Engineer: What is the target, and where is its site?

Analyst: It is a histidine kinase, or possibly one domain of it, and the site is a mostly helical surface. All structures here are computed, and effects on binding are inferred from those models rather than measured.

Engineer: The target sequence is: MPQHDATMAFSRPGGEASGRSRSRSRLLDLEHLSRQTMGDRALEQEVLAMFSHHIGAIRDGIAGADEAERRRLAHTLKGSARSVGAFALADCAQRIEVDPFDRASLSRLAALIGEVRDFIAAISR

The starting antibody Fv, numbered sequentially along each chain, is: VH: QITLKESGPTLVKPTQTLTLTCTFSGFPLDAFFLQISWIRQPPGKALEWLASIWITGLELYNPSLKSRLTVTKDTSKNQVVLTMTNMDPVDTATYYCARLLWETFDYWGQGTLVTVSS VL: DIQMTQSPSSLSTSVGDRVTITCRASQDIDIDLAWYQQKPGKAPKLLIYDASNLASGVASRFSGSGSGTDFTFTISSLQPEDVATYFCQQYRSNPGTFGQGTKLEIK

Modelled complex:
């Protein structure tokens, strides 16, 4: 089953457990983003474009970074991902902030970044 | 190590324009999703968010005050400037700048009291 | 705007006591709530985000709970350095709004 289906993030909101855990299963919570941008569609598009570029740069640089730089990049990613509603990506960044040499988390981060970027590209056209 | 400091006039007259400067330091040079926000607190009242500006220059304003507010940045000086037009005595408050990260304000300046009176 | 109502507005209690402060939102904010501590003459300090998560470097005697509209902040055993005003803040929707604060004193 491909994990790369952009339409999975648009699945019914009730497809995951409600409450505290629902934000953890989505690639990008567009309702959250809309609330944060007060429904300004032009601003949403600018934020998503900056986020896509930002997470691409982190993906490209984090594996070659030393411990301190990995922690810094993971910390930055965690905050920006939460701000736009990419909560699964933020949780993955948190794990790397705690343990910068966890290869499983680094591999998952790269995959999630790819999925989120593909999703942003799909909804921006 | 992360610091923010507000500076500007402490007394303005009604109808005047308030200009406040936030000088910040200790942030990473690549803090591109970081926002600097202005928040005020009237005496005995709740904190009120006014405006935010991203390091990239995007601006977001409290809709109830948007017509009166302008926020700008000068990254070369590590400064963010708030301008608020048509000041009124009800705008008397302590004005803070703060760093917005993860939707919460993790570092704040000490604040500056601005009094609006004749 | 989402209104945040805190109670009590002030509280006086003894070192070692359990302190409980509540915050109620005028509409469902899920867990998008933070708690701040502000000592007299000082800037606010973030203690808790997402209703229950401790910010980095925050003592474990501080905790938060709740979801939806009703939230609780707890100090399990009050220390002298905890004298401050405590605020909640919602960030479900802009503009983010704050509770009016709870002033905590030691008697």
């Amino acid at each position: 089953m491909p994990q790369h289906d952009a339409t999975m993030a648009f699945s019914r909101p009730g497809g995951e457990a409600s409450g505290r855990s629902r934000s953890r299963s989505r690639l990008l919570d567009l309702e959250h983003l809309s609330r944060q941008t007060m429904g300004d569609r032009a601003l949403e598009q600018e934020v998503l474009a900056m986020f896509s570029h930002h997470i691409g740069a982190i993906r490209d640089g984090i594996a070659g970074a030393d411990e301190a730089e990995r922690r810094r990049l993971a910390h930055t990613l965690k905050g920006s991902a939460r701000s736009v509603g990419a909560f699964a990506l933020a949780d993955c960044a948190q794990r790397i902030e705690v343990d910068p040499f966890d290869r499983a988390s680094l591999s998952r981060l790269a995959a999630l970044i790819g999925e989120v970027r593909d999703f942003i590209a799909a909804i921006s056209r | 190590q992360i610091t923010l400091k507000e500076s500007g006039p402490t007394l303005v007259k009604p109808t005047q324009t308030l200009t406040l400067t936030c000088t910040f330091s200790g942030f990473p040079l690549d803090a591109f999703f970081l926002q600097i926000s202005w928040i005020r607190q009237p005496p005995g009242k709740a904190l009120e968010w006014l405006a935010s500006i991203w390091i990239t220059g995007l601006e977001l304003y409290n809709p109830s005050l948007k017509s009166r507010l302008t926020v700008t940045k000068d990254t070369s000086k590590n400064q963010v400037v708030l301008t608020m037009t048509n000041m009124d005595p009800v705008d008397t408050a302590t004005y803070y700048c703060a760093r917005l990260l993860w939707e919460t304000f993790d570092y704040w300046g000490q604040g500056t009291l601005v009094t609006v009176s004749s | 705007d989402i209104q945040m109502t805190q109670s009590p507005s002030s509280l006086s209690t003894s070192v070692g006591d359990r302190v409980t402060i509540t915050c109620r939102a005028s509409q469902d904010i899920d867990i998008d709530l933070a708690w701040y501590q502000q000592k007299p003459g000082k800037a606010p300090k973030l203690l808790i985000y997402d209703a229950s998560n401790l910010a980095s470097g925050v003592a474990s005697r501080f905790s938060g709970s709740g979801s939806g509209t009703d939230f609780t902040f707890t100090i399990s055993s009050l220390q002298p350095e905890d004298v401050a005003t405590y605020f909640c803040q919602q960030y479900r929707s802009n503009p983010g709004t704050f509770g009016q604060g709870t002033k905590l004193e030691i008697k």

What does light-chain S93R+P95N do?

Analyst: It is predicted to weaken binding, so the start remains our template, the best design so far. Neither has a reliable pose, so contacts cannot explain this CDR-L3 result.

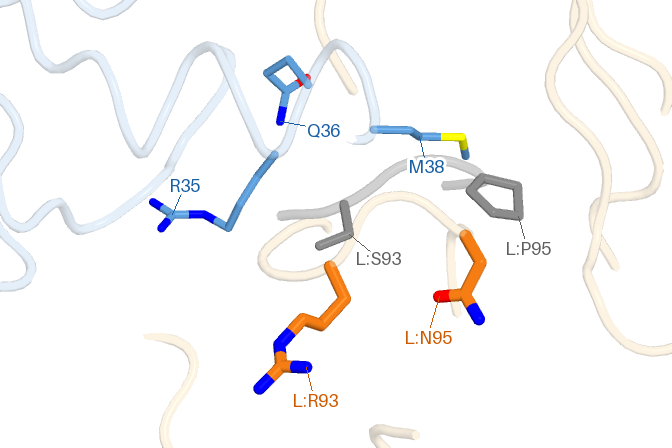
Light-chain S93R+P95N, with old side chains gray, new ones orange, and target R35, Q36 and M38 blue. Dashes in these pictures mark polar contacts in a single prediction; the text counts only contacts that most of the models share.

Engineer: And light-chain I31Y?

Analyst: Predicted binding is essentially unchanged. Docking stays uncertain with this CDR-L1 tyrosine, and the template stands.

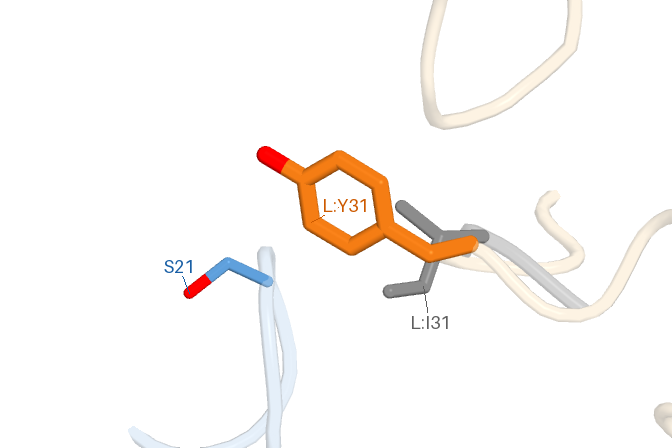
Light-chain I31Y near target S21, with the old binder laid onto the new pose.

Engineer: What about light-chain S52Q?

Analyst: The modelled interaction stays about level. A longer polar side chain in CDR-L2 leaves the pose unresolved and is not kept.

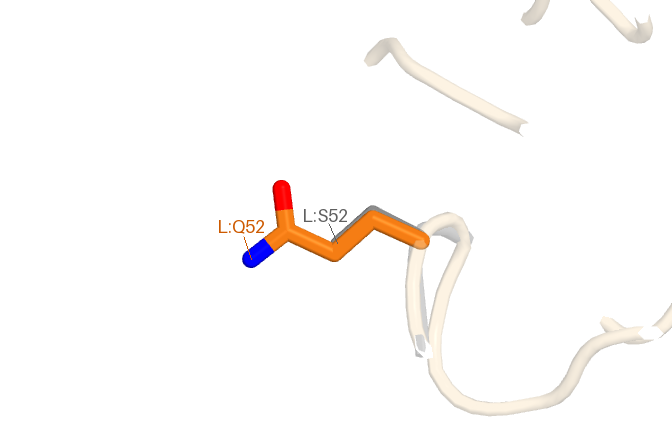
Light-chain S52Q, with the old binder laid onto the new pose.

Engineer: How does heavy-chain W54M fare?

Analyst: It makes little difference to predicted binding, so this CDR-H2 tryptophan stays. Without a dependable pose, the tie says little about its role.

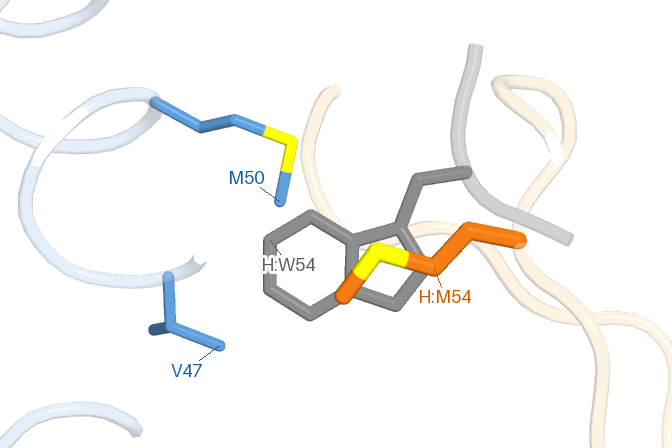
Heavy-chain W54M beside target V47 and M50.

Engineer: And heavy-chain Q35R?

Analyst: This is predicted to strengthen binding, and the mutant becomes the template. A credible pose emerges, yet the CDR-H1 arginine has no consistent contact with the target. Its effect may be indirect, perhaps through loop shape.

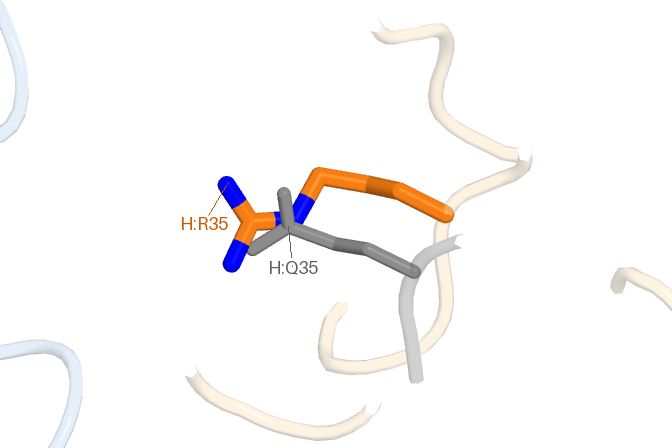
Heavy-chain Q35R, with no target residue close enough to draw.

Engineer: What happens with light-chain G96Y?

Analyst: The modelled interaction gets stronger, and the substitution is carried forward. Glycine makes no stable contact from this CDR-L3 position, whereas tyrosine lies against target Q36 and hydrogen-bonds to it, plausibly explaining the gain. The pose also shifts: heavy-chain L58 reaches target V47, while some heavy-chain packing with target L43, F51 and T76 is lost.

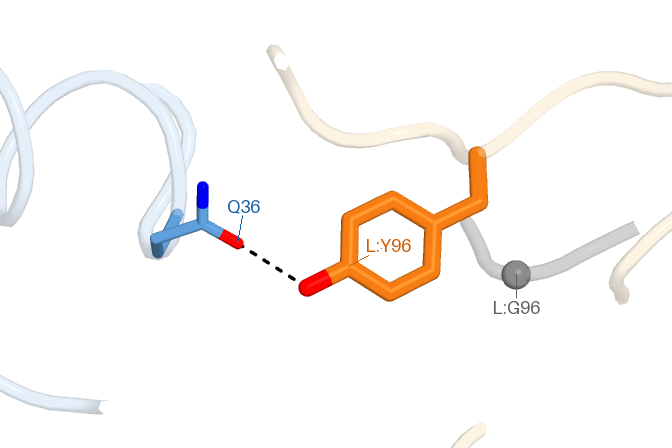
Light-chain G96Y beside target Q36.

Engineer: And heavy-chain L60T+W102P?

Analyst: The pair is predicted to weaken binding greatly and is dropped. In the template, heavy-chain L60 in CDR-H2 rests against target T37 and M38, and heavy-chain W102 in CDR-H3 covers target H75, K78 and G79. The mutant has no trustworthy pose. Lost hydrophobic surface or proline's backbone constraint could be responsible, but the substitutions cannot be separated.

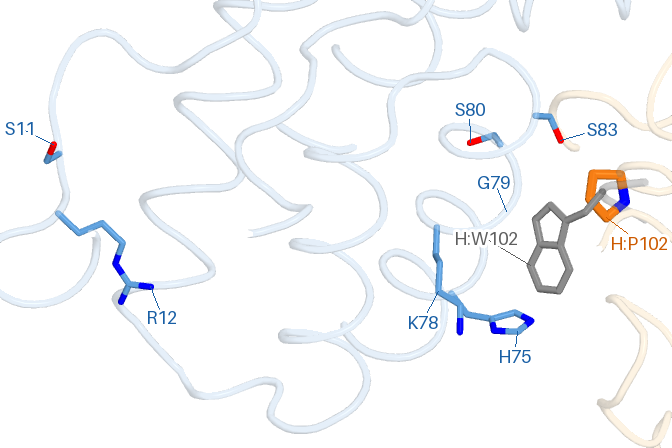
Heavy-chain W102P with nearby target residues including H75, K78 and G79.

Engineer: What about heavy-chain T56L?

Analyst: The modelled interaction gets weaker, so threonine stays in CDR-H2. Both residues touch target M50, but the pose shifts, parting heavy-chain F33 from target H54 and heavy-chain W102 from target H75. The extra bulk may disturb the fit elsewhere.

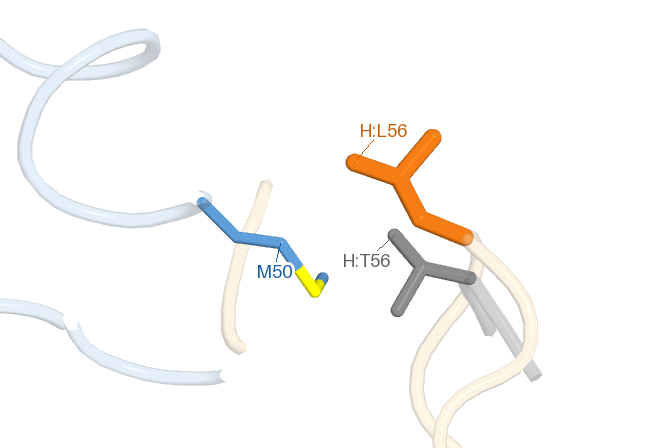
Heavy-chain T56L beside target M50.

Engineer: And light-chain N94D?

Analyst: Predicted binding weakens sharply, and the template is retained. This CDR-L3 asparagine shares a backbone-to-backbone hydrogen bond with target R35, bonds to the backbone of target Q36 and touches target M38. With aspartate, the pose becomes uncertain. Its side chain cannot donate a hydrogen bond, and its charge may be costly to bury.

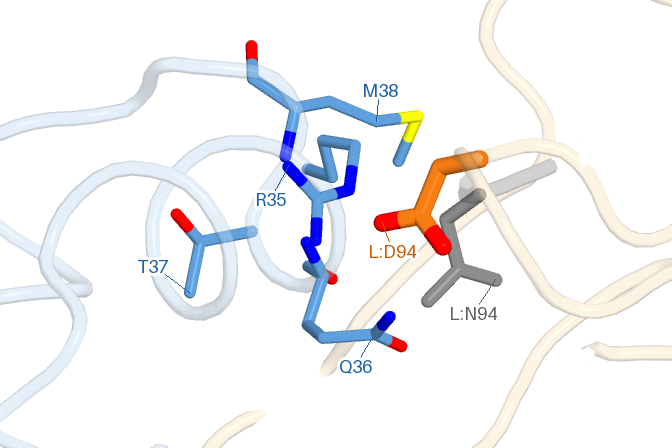
Light-chain N94D laid onto the earlier pose, near target R35, Q36, T37 and M38.

Engineer: What does light-chain Y96S do?

Analyst: It is predicted to weaken binding, so tyrosine remains. Serine, apparently too short, loses both the packing and the hydrogen bond with target Q36. In the shifted pose, light-chain N94 gains a bond to that glutamine, but some heavy-chain contacts with target V47, F51 and H75 disappear.

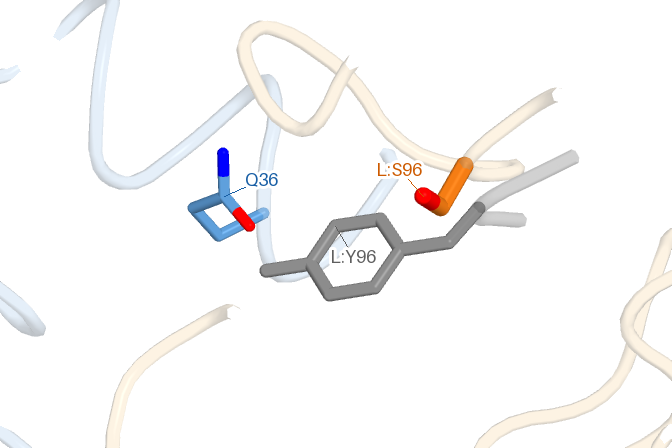
Light-chain Y96S beside target Q36.

Engineer: How about heavy-chain F33D?

Analyst: The modelled interaction gets stronger, giving a new template. This CDR-H1 phenylalanine contacts target M50, F51, H54 and S80, whereas aspartate sits against S80 and hydrogen-bonds to its backbone. As the pose shifts, heavy-chain F32 settles onto target F51, S80 and V84, so the neighbouring ring seems to take over the hydrophobic role.

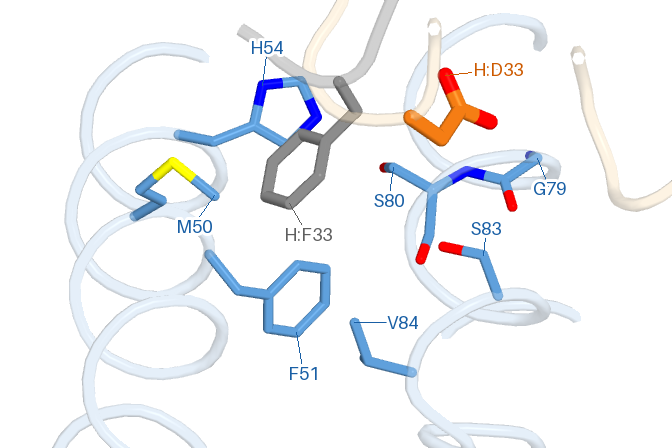
Heavy-chain F33D with target residues including M50, F51, H54 and S80.

Engineer: And heavy-chain A31E+E103R?

Analyst: Together they are predicted to strengthen binding greatly, and both enter the template. Heavy-chain position 31 in CDR-H1 only grazes the target, at F10 before and T76 after, while position 103 in CDR-H3 touches target S83 either way. The pose shifts, bringing heavy-chain W54 onto target V47 and heavy-chain W102 onto target T76. Heavy-chain D33 leaves target S80, and heavy-chain R99 loses its bond to the backbone of target A9. Better tryptophan packing may contribute, but neither substitution can be credited alone.

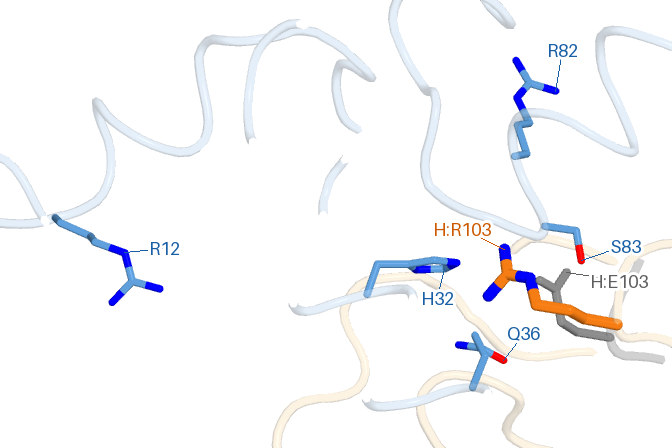
Heavy-chain E103R near target R12, H32, Q36, R82 and S83.

Engineer: What about heavy-chain W102L?

Analyst: Predicted binding holds roughly steady, and the template keeps tryptophan. The ring covers target H75, T76 and G79, while leucine meets G79 and S80. Target R82 gains packing from light-chain I31 and a salt bridge with light-chain D32, which may offset lost heavy-chain contacts with target V47, M50 and S83.

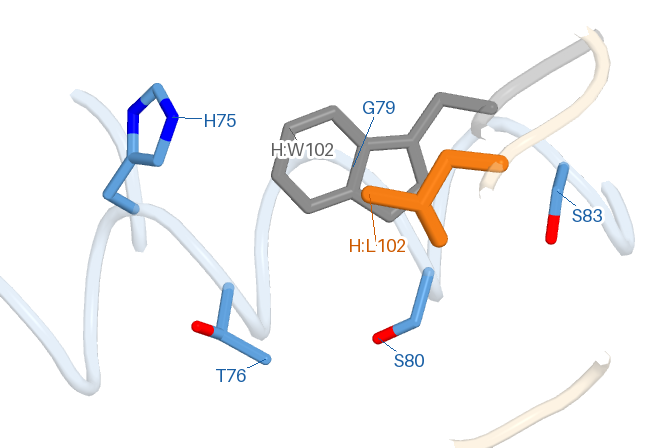
Heavy-chain W102L near target H75, T76, G79, S80 and S83.

Engineer: And heavy-chain W54Y?

Analyst: The modelled interaction gets much weaker, so the mutant is set aside. Tryptophan spans target L43, V47 and M50, but tyrosine reaches only M50, in a different pose. Its smaller, hydroxyl-bearing ring probably suits this hydrophobic patch less well.

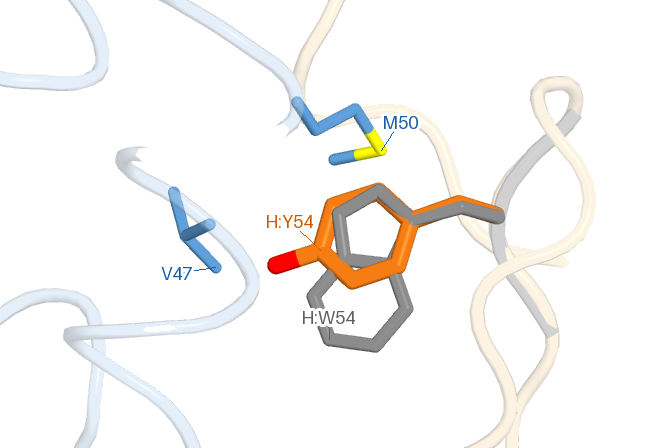
Heavy-chain W54Y near target V47 and M50, with the old binder laid onto the new pose.

Engineer: How does heavy-chain R103Y + light-chain N94L fare?

Analyst: Much weaker binding is predicted, and neither is kept. Where arginine touches only target S83, tyrosine adds packing with target H32, Q36 and R82, along with hydrogen bonds. Leucine preserves asparagine's contacts except the bond to the target Q36 backbone. The shifted pose also costs heavy-chain D33 its bond to target S83 and removes some heavy-chain packing on target M38 and M50. Either substitution could be responsible, and extra local contacts evidently need not improve the whole interface.

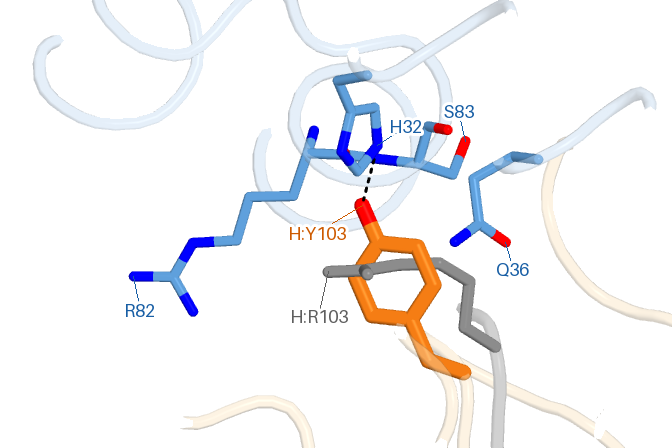
Heavy-chain R103Y near target H32, Q36, R82 and S83.

Engineer: And light-chain P95I?

Analyst: It is predicted to weaken binding severely, so proline stays. Proline only brushes target M38, yet the mutant has no reliable pose. The ring may hold CDR-L3 in shape for its neighbours' hydrogen bonds.

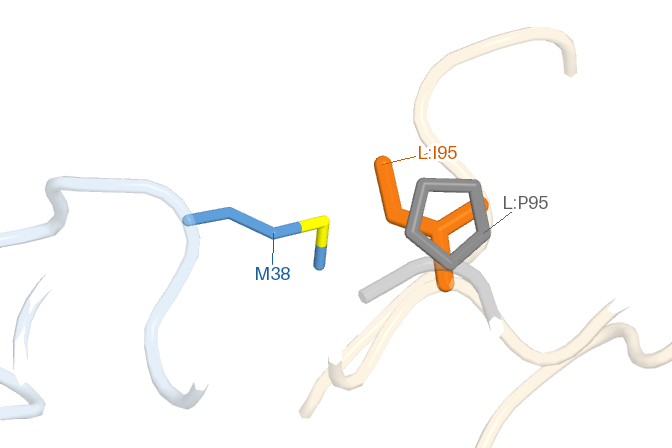
Light-chain P95I beside target M38.

Engineer: What about heavy-chain W54L?

Analyst: The modelled interaction gets far weaker, leaving the template unchanged. The pose becomes uncertain, perhaps because leucine cannot span target L43, V47 and M50 as tryptophan does. Methionine's neutral result here comes from a template with no settled pose to lose.

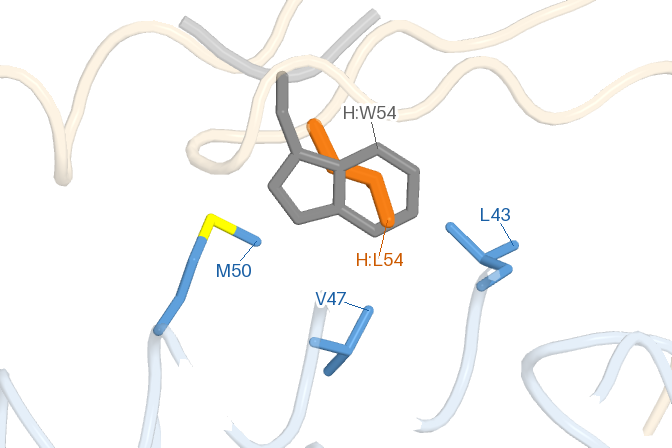
Heavy-chain W54L laid onto the earlier pose, near target L43, V47 and M50.

Engineer: Which design is best overall?

Analyst: The one carrying heavy-chain A31E+F33D+Q35R+E103R and light-chain G96Y. It is predicted to bind far more strongly than the start, with a confidently modelled interface.

Its sequence is: VH: QITLKESGPTLVKPTQTLTLTCTFSGFPLDEFDLRISWIRQPPGKALEWLASIWITGLELYNPSLKSRLTVTKDTSKNQVVLTMTNMDPVDTATYYCARLLWRTFDYWGQGTLVTVSS VL: DIQMTQSPSSLSTSVGDRVTITCRASQDIDIDLAWYQQKPGKAPKLLIYDASNLASGVASRFSGSGSGTDFTFTISSLQPEDVATYFCQQYRSNPYTFGQGTKLEIK

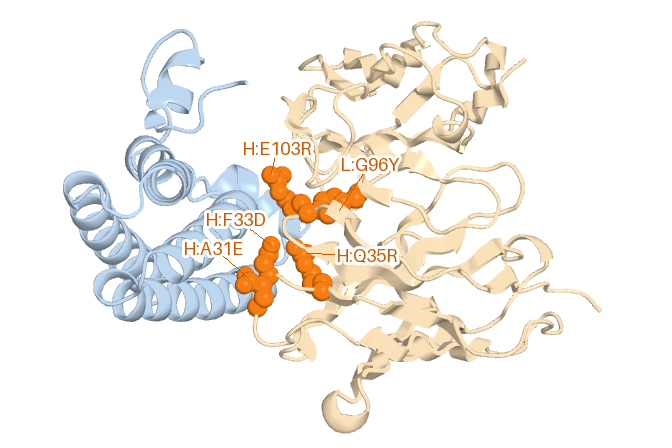
The whole final complex, with the target pale blue, the binder pale orange and side chains that differ from the start as orange spheres.

Engineer: So what does this target want from a binder?

Analyst: The predictions favor large hydrophobic side chains over the target patch around V47 and M50, supplied by heavy-chain F32, W54 and L58. Heavy-chain W49, L60 and P63 surround target M38. Heavy-chain W102 lies against the helix at target G79, though leucine does about as well.

For polar contacts, they favor heavy-chain D33 bonding to target S83, and a CDR-L3 that engages target R35 and Q36 through its backbone, the amide of light-chain N94 and the long reach of light-chain Y96. Light-chain P95 and heavy-chain R35 appear to help indirectly, while heavy-chain E31 and R103 are supported only as a pair.

They argue against shrinking heavy-chain W54 to tyrosine or leucine, enlarging heavy-chain T56 to leucine, or combining heavy-chain L60T+W102P. In the light chain, they disfavor aspartate at 94, loss of proline at 95 and a small residue at 96.